Designing a minibinder against a Jiangella DUF1579 protein

The surface this binder covers is a stretch of β-strands and loops on a DUF1579 domain-containing protein from Jiangella, with aromatic side chains at its center and charged ones around the rim. The 84-residue binder meets it with its third and fourth helices and a short tail. All structures and effects on binding here come from computer prediction, and none is measured.

Target sequence: MSDADFDFLFGRWDVRNRWPPDLDDDTSWVEFPTTCQAGPILGGLGNVDAFSFAGLPGYAPWEAATVRLYDPVADLWRIFWTTSRRPGDFDSPMEGRFEDGVGVFYGSEERDGRAARVRFVWTHTPGTARWEQSYQFDEEAPWKTDWIMDFRPAATKG

Starting binder, the first working design: SLADALEKLLAYLRENGGDPALIRAVERYLADGGDSDSLAEFQRFFREFRALMRESGEDDEELRRLLREVLFVFFFDYFSRRRR

Every edit is made to the working design, and each result is compared with it.

1. What do Leu39→Met and Arg84→Met do? Binder Leu39 rests on target Tyr135 and hydrogen-bonds through its backbone to Asp112, while binder Arg84 forms a salt bridge with target Asp91. Predicted affinity holds steady. Both methionines only graze the target, so the original contacts seem dispensable.

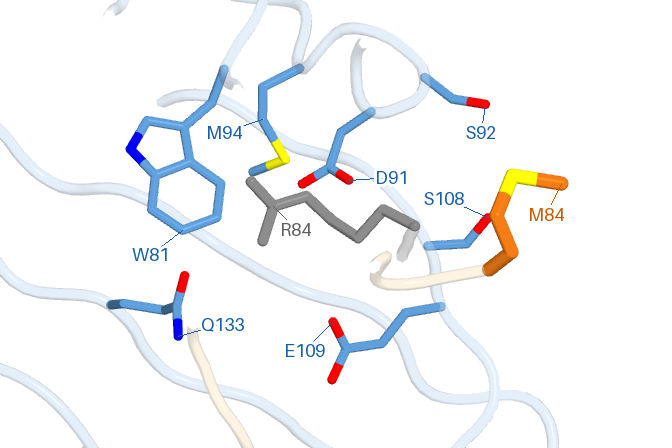
Arg84→Met near target Asp91, Ser92 and Glu109, with the old side chain gray, the new one orange and target residues blue. Here and below, any dashes link polar atoms that lie close in one sampled model; the text counts only contacts that most of the models share.

2. How does the binder take Phe75→Leu with Arg83→Lys? Phe75 lies against target Trp19 and Pro21, and Arg83 pairs with target Asp89 beside the like-charged Arg86. There is little change in predicted affinity. Leucine keeps the Trp19 contact, perhaps the one that counts, and lysine makes only glancing contacts.

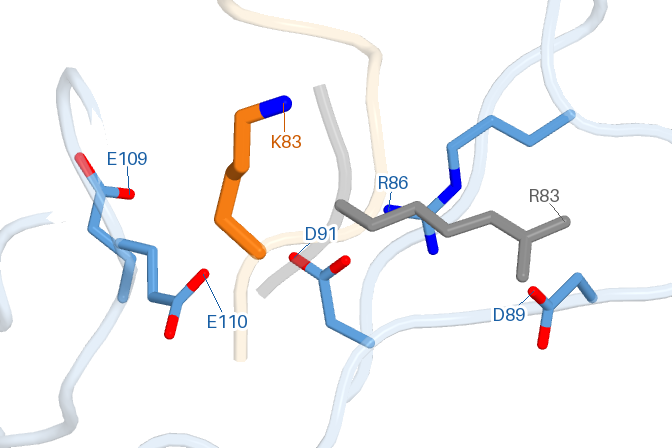
Arg83→Lys near target Arg86, Asp89 and Glu109.

3. What follows from Phe75→Lys alone, replacing the ring that touches target Trp19 and Pro21? Predicted affinity stays level. Lysine lies along Trp19, hydrogen-bonds to the target's Pro20 backbone and forms a salt bridge with its Asp22. These polar links may make up for the missing ring.

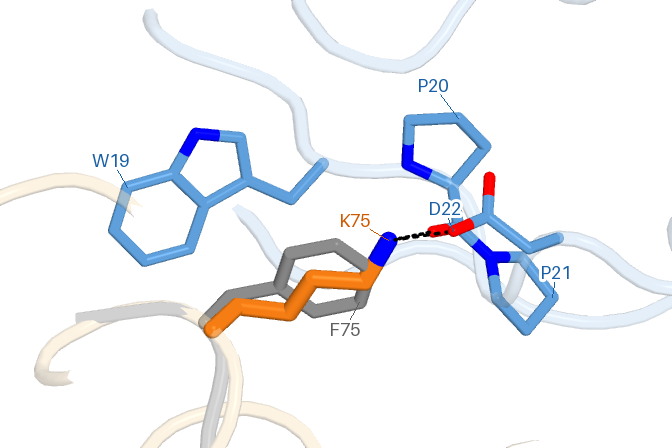
Phe75→Lys beside target Trp19, Pro20 and Asp22.

4. What about Arg68→Pro, in the fourth helix? The arginine only brushes target Thr27, Trp29 and Val30. Predicted affinity decreases. Proline finds no lasting partner, and binder Phe46 and Leu71 slip off target Ser28. Lacking a backbone NH, proline may disturb the helix.

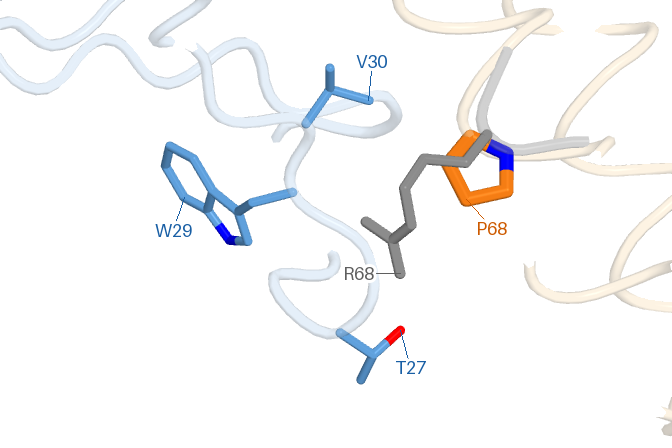
Arg68→Pro near target Thr27, Trp29 and Val30.

5. Do Leu39→Tyr and Glu69→Asp matter? Leu39 touches target Tyr135 and Asp112, and Glu69 just reaches target Tyr59. The pair leaves predicted affinity about the same. Tyrosine gives up Tyr135 but keeps the backbone bond to Asp112, which needs no particular side chain, and aspartate stays as peripheral as glutamate.

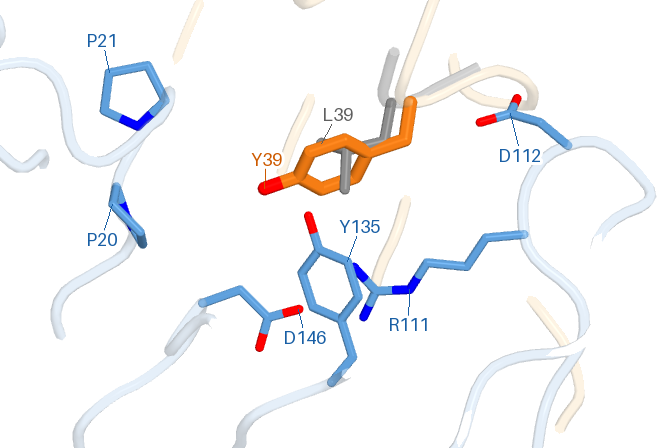
Leu39→Tyr near target Asp112 and Tyr135.

6. What happens with Glu69→Arg and Arg82→Asn? Glu69 skims target Tyr59, while Arg82 forms a salt bridge with target Glu109, close to Arg111. Predicted affinity decreases. The new arginine hardly meets target Pro57, and asparagine makes only a backbone hydrogen bond to target Arg86. Losing the positive charge near Glu109 may be the cost, though either edit could be responsible.

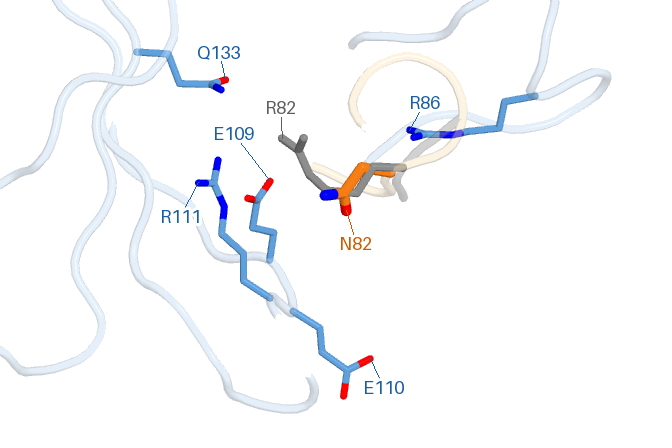
Arg82→Asn near target Arg86, Glu109 and Arg111.

7. How does Arg68→Glu fare, reversing a charge in faint contact with target Thr27, Trp29 and Val30? Predicted affinity is essentially unchanged. Glutamate, like proline, has no stable target contact. This suggests that design 4 suffered from proline's backbone geometry rather than from losing arginine.

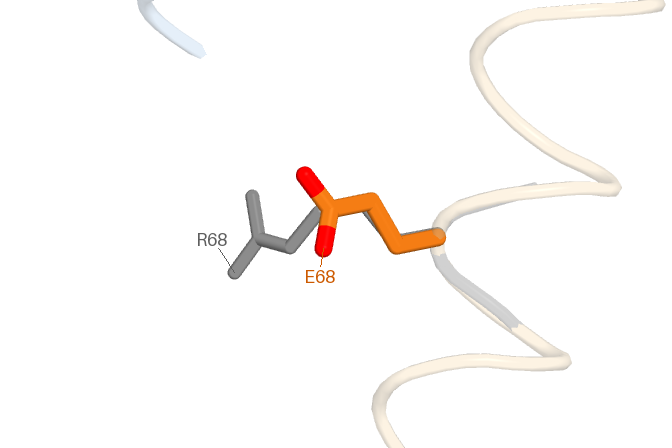
Arg68→Glu, with the old binder laid onto the new pose and no target residue close enough to draw.

8. What is the effect of Ser38→Thr with Leu71→Asp? Ser38 hydrogen-bonds to target Asp112, and Leu71 sits against target Ser28 and Val30. The result is a decrease in predicted affinity. Threonine touches Asp112 without the bond, aspartate touches only Val30, and binder Arg82 loses its salt bridge. A short acid against valine is a plausible liability, but the edits are not tested apart.

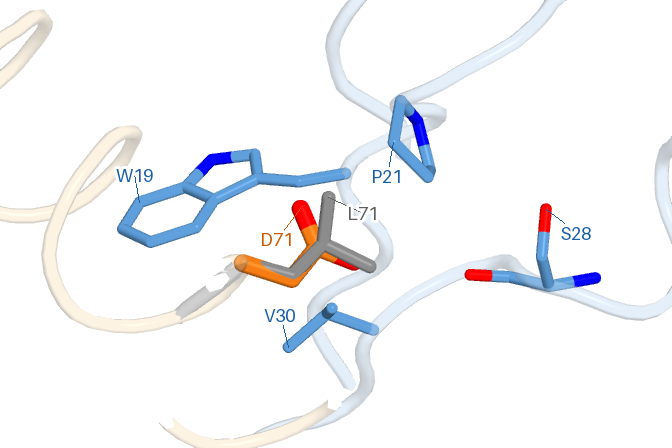
Leu71→Asp near target Pro21, Ser28 and Val30.

9. And Leu71→Lys with Val73→Pro? Leu71 covers target Ser28 and Val30, and Val73 leans on target Tyr59. Predicted affinity barely moves. Lysine's long carbon chain keeps the Val30 contact, and it adds hydrogen bonds to Ser28, which may explain why this charge fits. Proline still meets Tyr59, so its cost appears to depend on location.

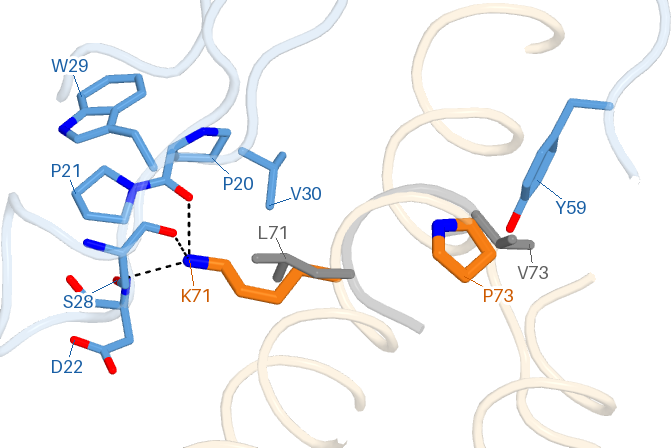
Leu71→Lys and Val73→Pro with target Ser28, Val30 and Tyr59.

10. What comes of Ala40→Gly and Arg83→Gln? Ala40 bonds through its backbone to target Asp112, and Arg83 contacts target Arg86 and Asp89. No real shift in predicted affinity follows. Glycine keeps the backbone bond. Glutamine drops the salt bridge but also the repulsion from Arg86, and the two may cancel.

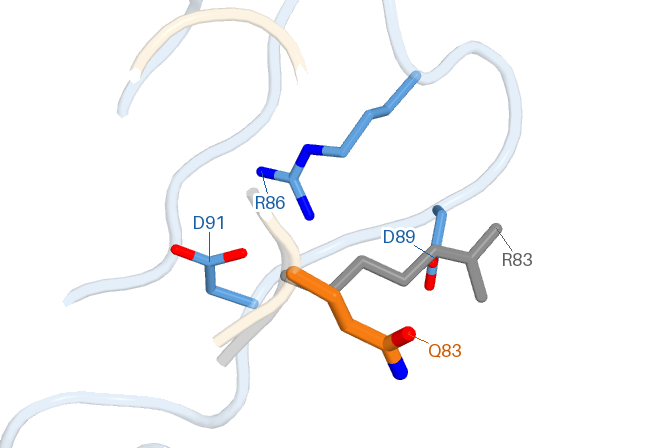
Arg83→Gln near target Arg86, Asp89 and Asp91.

11. What does Phe76→Ala do, removing a ring set against target Phe53, Trp62 and Arg85? Predicted affinity increases, and this becomes the working design. Alanine touches target Trp19 and Tyr59, while binder Asp77 gains hydrogen bonds to Tyr59. The phenyl ring may have kept the helix from settling into this arrangement.

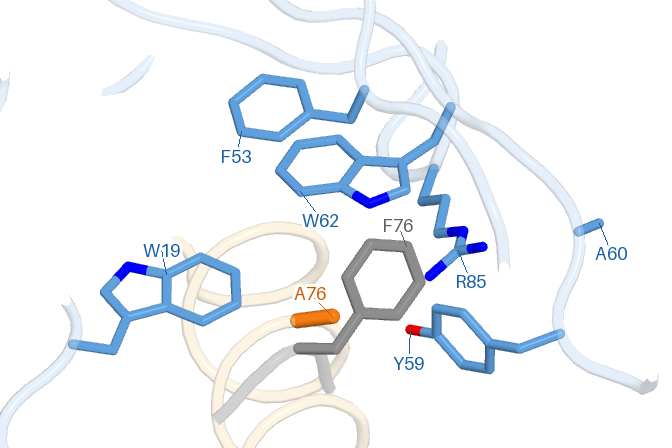
Phe76→Ala among target Trp19, Phe53, Tyr59 and Trp62.

12. How do Arg47→Met and Leu71→His perform? In the working design, Arg47 forms a salt bridge with target Asp22, and Leu71 contacts target Pro21 and Val30. Predicted affinity decreases. Methionine touches Asp22 without pairing with its charge, while histidine adds hydrogen bonds to the target backbone at Trp19 and Ser28. The lost bridge or an awkward fit of the ring could outweigh those bonds.

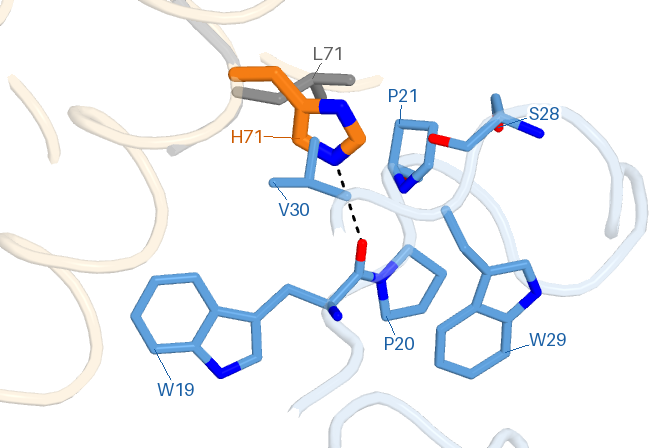
Leu71→His near target Trp19, Pro21, Ser28 and Val30.

13. What about Phe46→Leu with Arg84→Glu? Phe46 rests on target Pro21, and Arg84 lies along target Asp91, Ser92 and Glu109. Predicted affinity decreases sharply. Leucine still reaches Pro21, but glutamate keeps only a trace of contact with Glu109. Since methionine is tolerated at 84, repulsion from the target's acids is a likelier cause than the loss of arginine, though the edit at 46 may contribute.

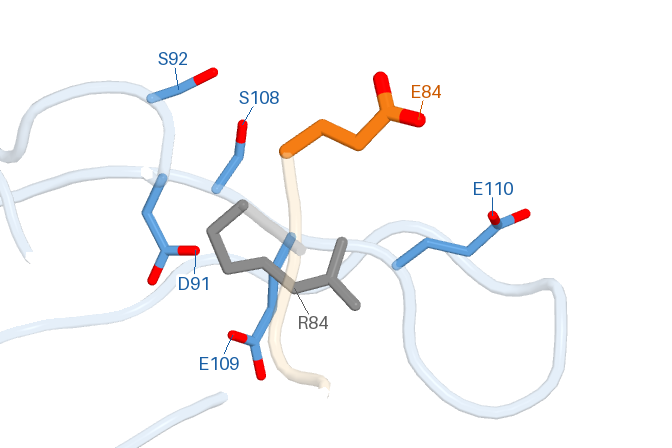
Arg84→Glu near target Asp91, Ser92 and Glu109.

14. Where do Phe72→Ile and Arg82→Lys lead? Phe72 spans target Trp19, Val30, Phe32, Leu56 and Tyr59, and Arg82 pairs with target Glu109. Together they increase predicted affinity, and both enter the working design. Isoleucine settles on target Leu56 and Pro57. Lysine keeps the salt bridge and adds hydrogen bonds to target Arg86 and Glu110. A smaller residue at 72 may seat the helix better, but the credit cannot be divided.

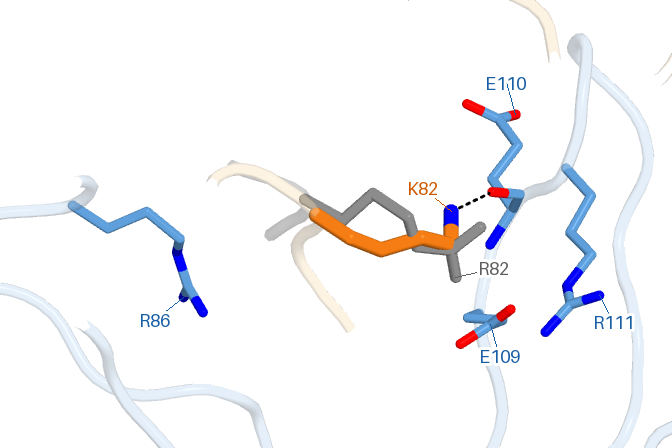
Arg82→Lys near target Arg86, Glu109 and Glu110.

15. What do Leu71→Thr and Phe75→Tyr bring? Leu71 touches target Pro21 and Val30, and Phe75 now lies against target Trp19, Phe32 and Trp147. Predicted affinity increases, and both edits are kept. Threonine preserves leucine's contacts with less bulk. Tyrosine rests on Trp19 and Pro21 and hydrogen-bonds to the target's Pro20 backbone. Combining a ring with that bond may help, although threonine could share in the gain.

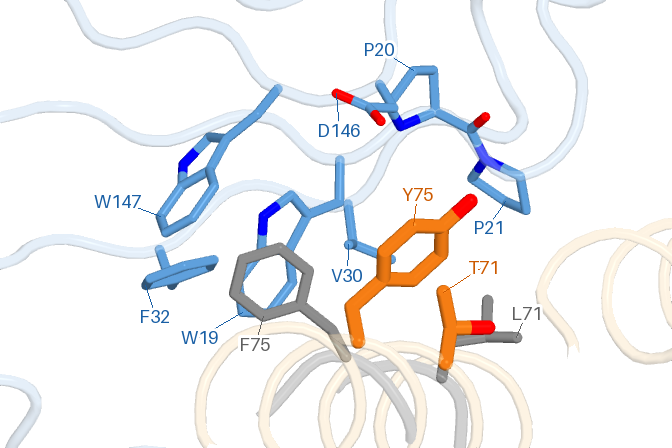
Phe75→Tyr and Leu71→Thr with target Trp19, Pro20, Pro21 and Val30.

16. What is the effect of Ser38→Asp and Lys82→Arg? Ser38 hydrogen-bonds to target Asp112, while Lys82 now only grazes target Glu110. Predicted affinity remains much as it was. Aspartate puts like charges together at Asp112, and arginine restores the bridge to target Glu109. These effects may offset each other, or both may be minor.

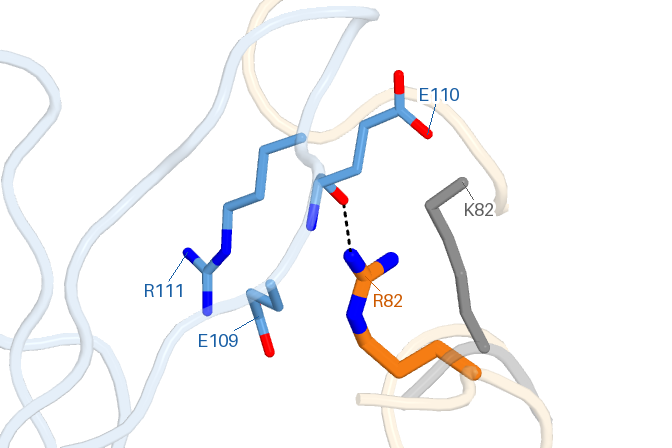
Lys82→Arg near target Glu109, Glu110 and Arg111.

17. How does the binder respond to Asp77→Trp and Tyr78→Glu? Asp77 hydrogen-bonds to target Tyr59 and pairs with Arg85, while Tyr78 scarcely reaches target Arg111. A large decrease in predicted affinity follows. Tryptophan touches Tyr59 but makes neither polar link, glutamate has no steady partner, and binder residues 38, 39 and 46 lose contacts. Removing the aspartate probably undoes an anchor, though the edit at 78 may also matter.

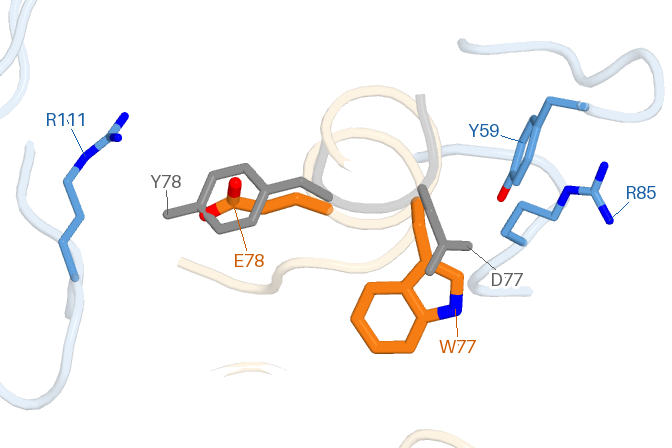
Asp77→Trp and Tyr78→Glu with target Tyr59, Arg85 and Arg111.

18. What happens with Ala76→Tyr and Arg84→Met? Ala76 contacts target Trp19 and Tyr59, and Arg84 bonds through its backbone to target Asp91. Predicted affinity shows no clear change. Tyrosine fits among target Phe32, Phe53, Leu56 and Trp62 and hydrogen-bonds to the backbone of Phe53 and Ala60. Methionine reaches target Trp81, Phe120 and Gln133. Position 76 can apparently hold a ring in this setting, perhaps helped by the hydroxyl, but the contacts do not explain the lack of gain.

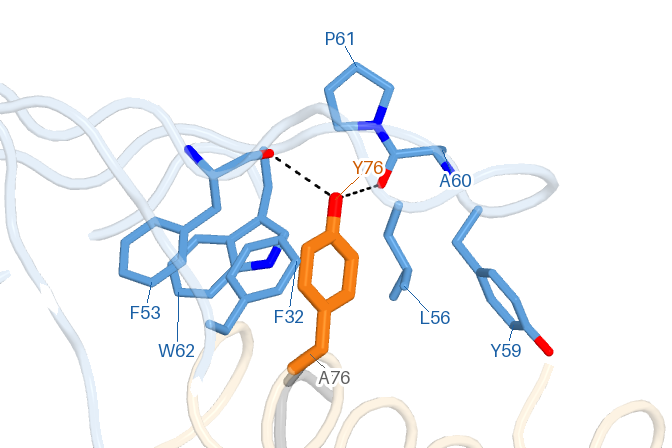
Ala76→Tyr among target Phe32, Phe53, Leu56, Ala60 and Trp62.

Design 15 is the best overall, carrying Leu71→Thr, Phe72→Ile, Phe75→Tyr, Phe76→Ala and Arg82→Lys. Its interface is modelled with confidence, and its predicted affinity is far above that of the starting binder.

Final sequence: SLADALEKLLAYLRENGGDPALIRAVERYLADGGDSDSLAEFQRFFREFRALMRESGEDDEELRRLLREVTIVFYADYFSRKRR

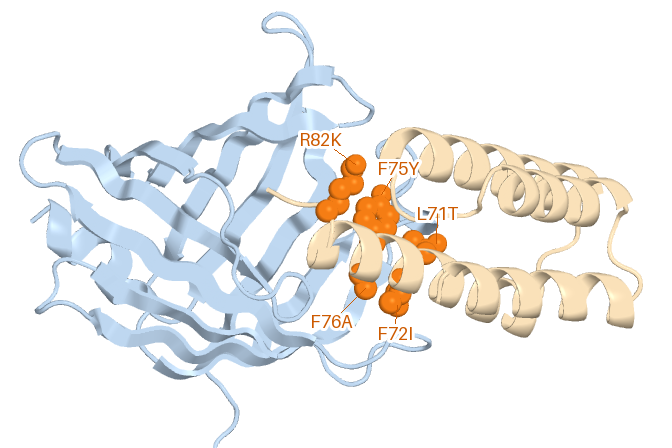
The whole final complex, with the target pale blue, the binder pale orange and side chains that differ from the start as orange spheres.

The predictions favor an interface carried by the binder's fourth helix. They favor compact residues at 71 and 72 against target Pro21, Val30 and Leu56, and tyrosine at 75 to cover target Trp19 and bond to the Pro20 backbone. At 76 they prefer alanine to phenylalanine, with tyrosine a possible alternative. Binder Phe79, never edited, rests on target Trp19 and Trp147.

Around this core, they favor aspartate at 77 for target Tyr59 and Arg85, arginine at 47 for target Asp22, and a positive residue at 82 near target Glu109. Binder positions 39, 40 and 83 appear permissive.

The predictions argue against proline at 68. Less certainly, since these came in paired edits, they also argue against aspartate or histidine at 71, tryptophan at 77 and an acid at 84. Extra contacts alone do not reliably increase predicted affinity on this surface.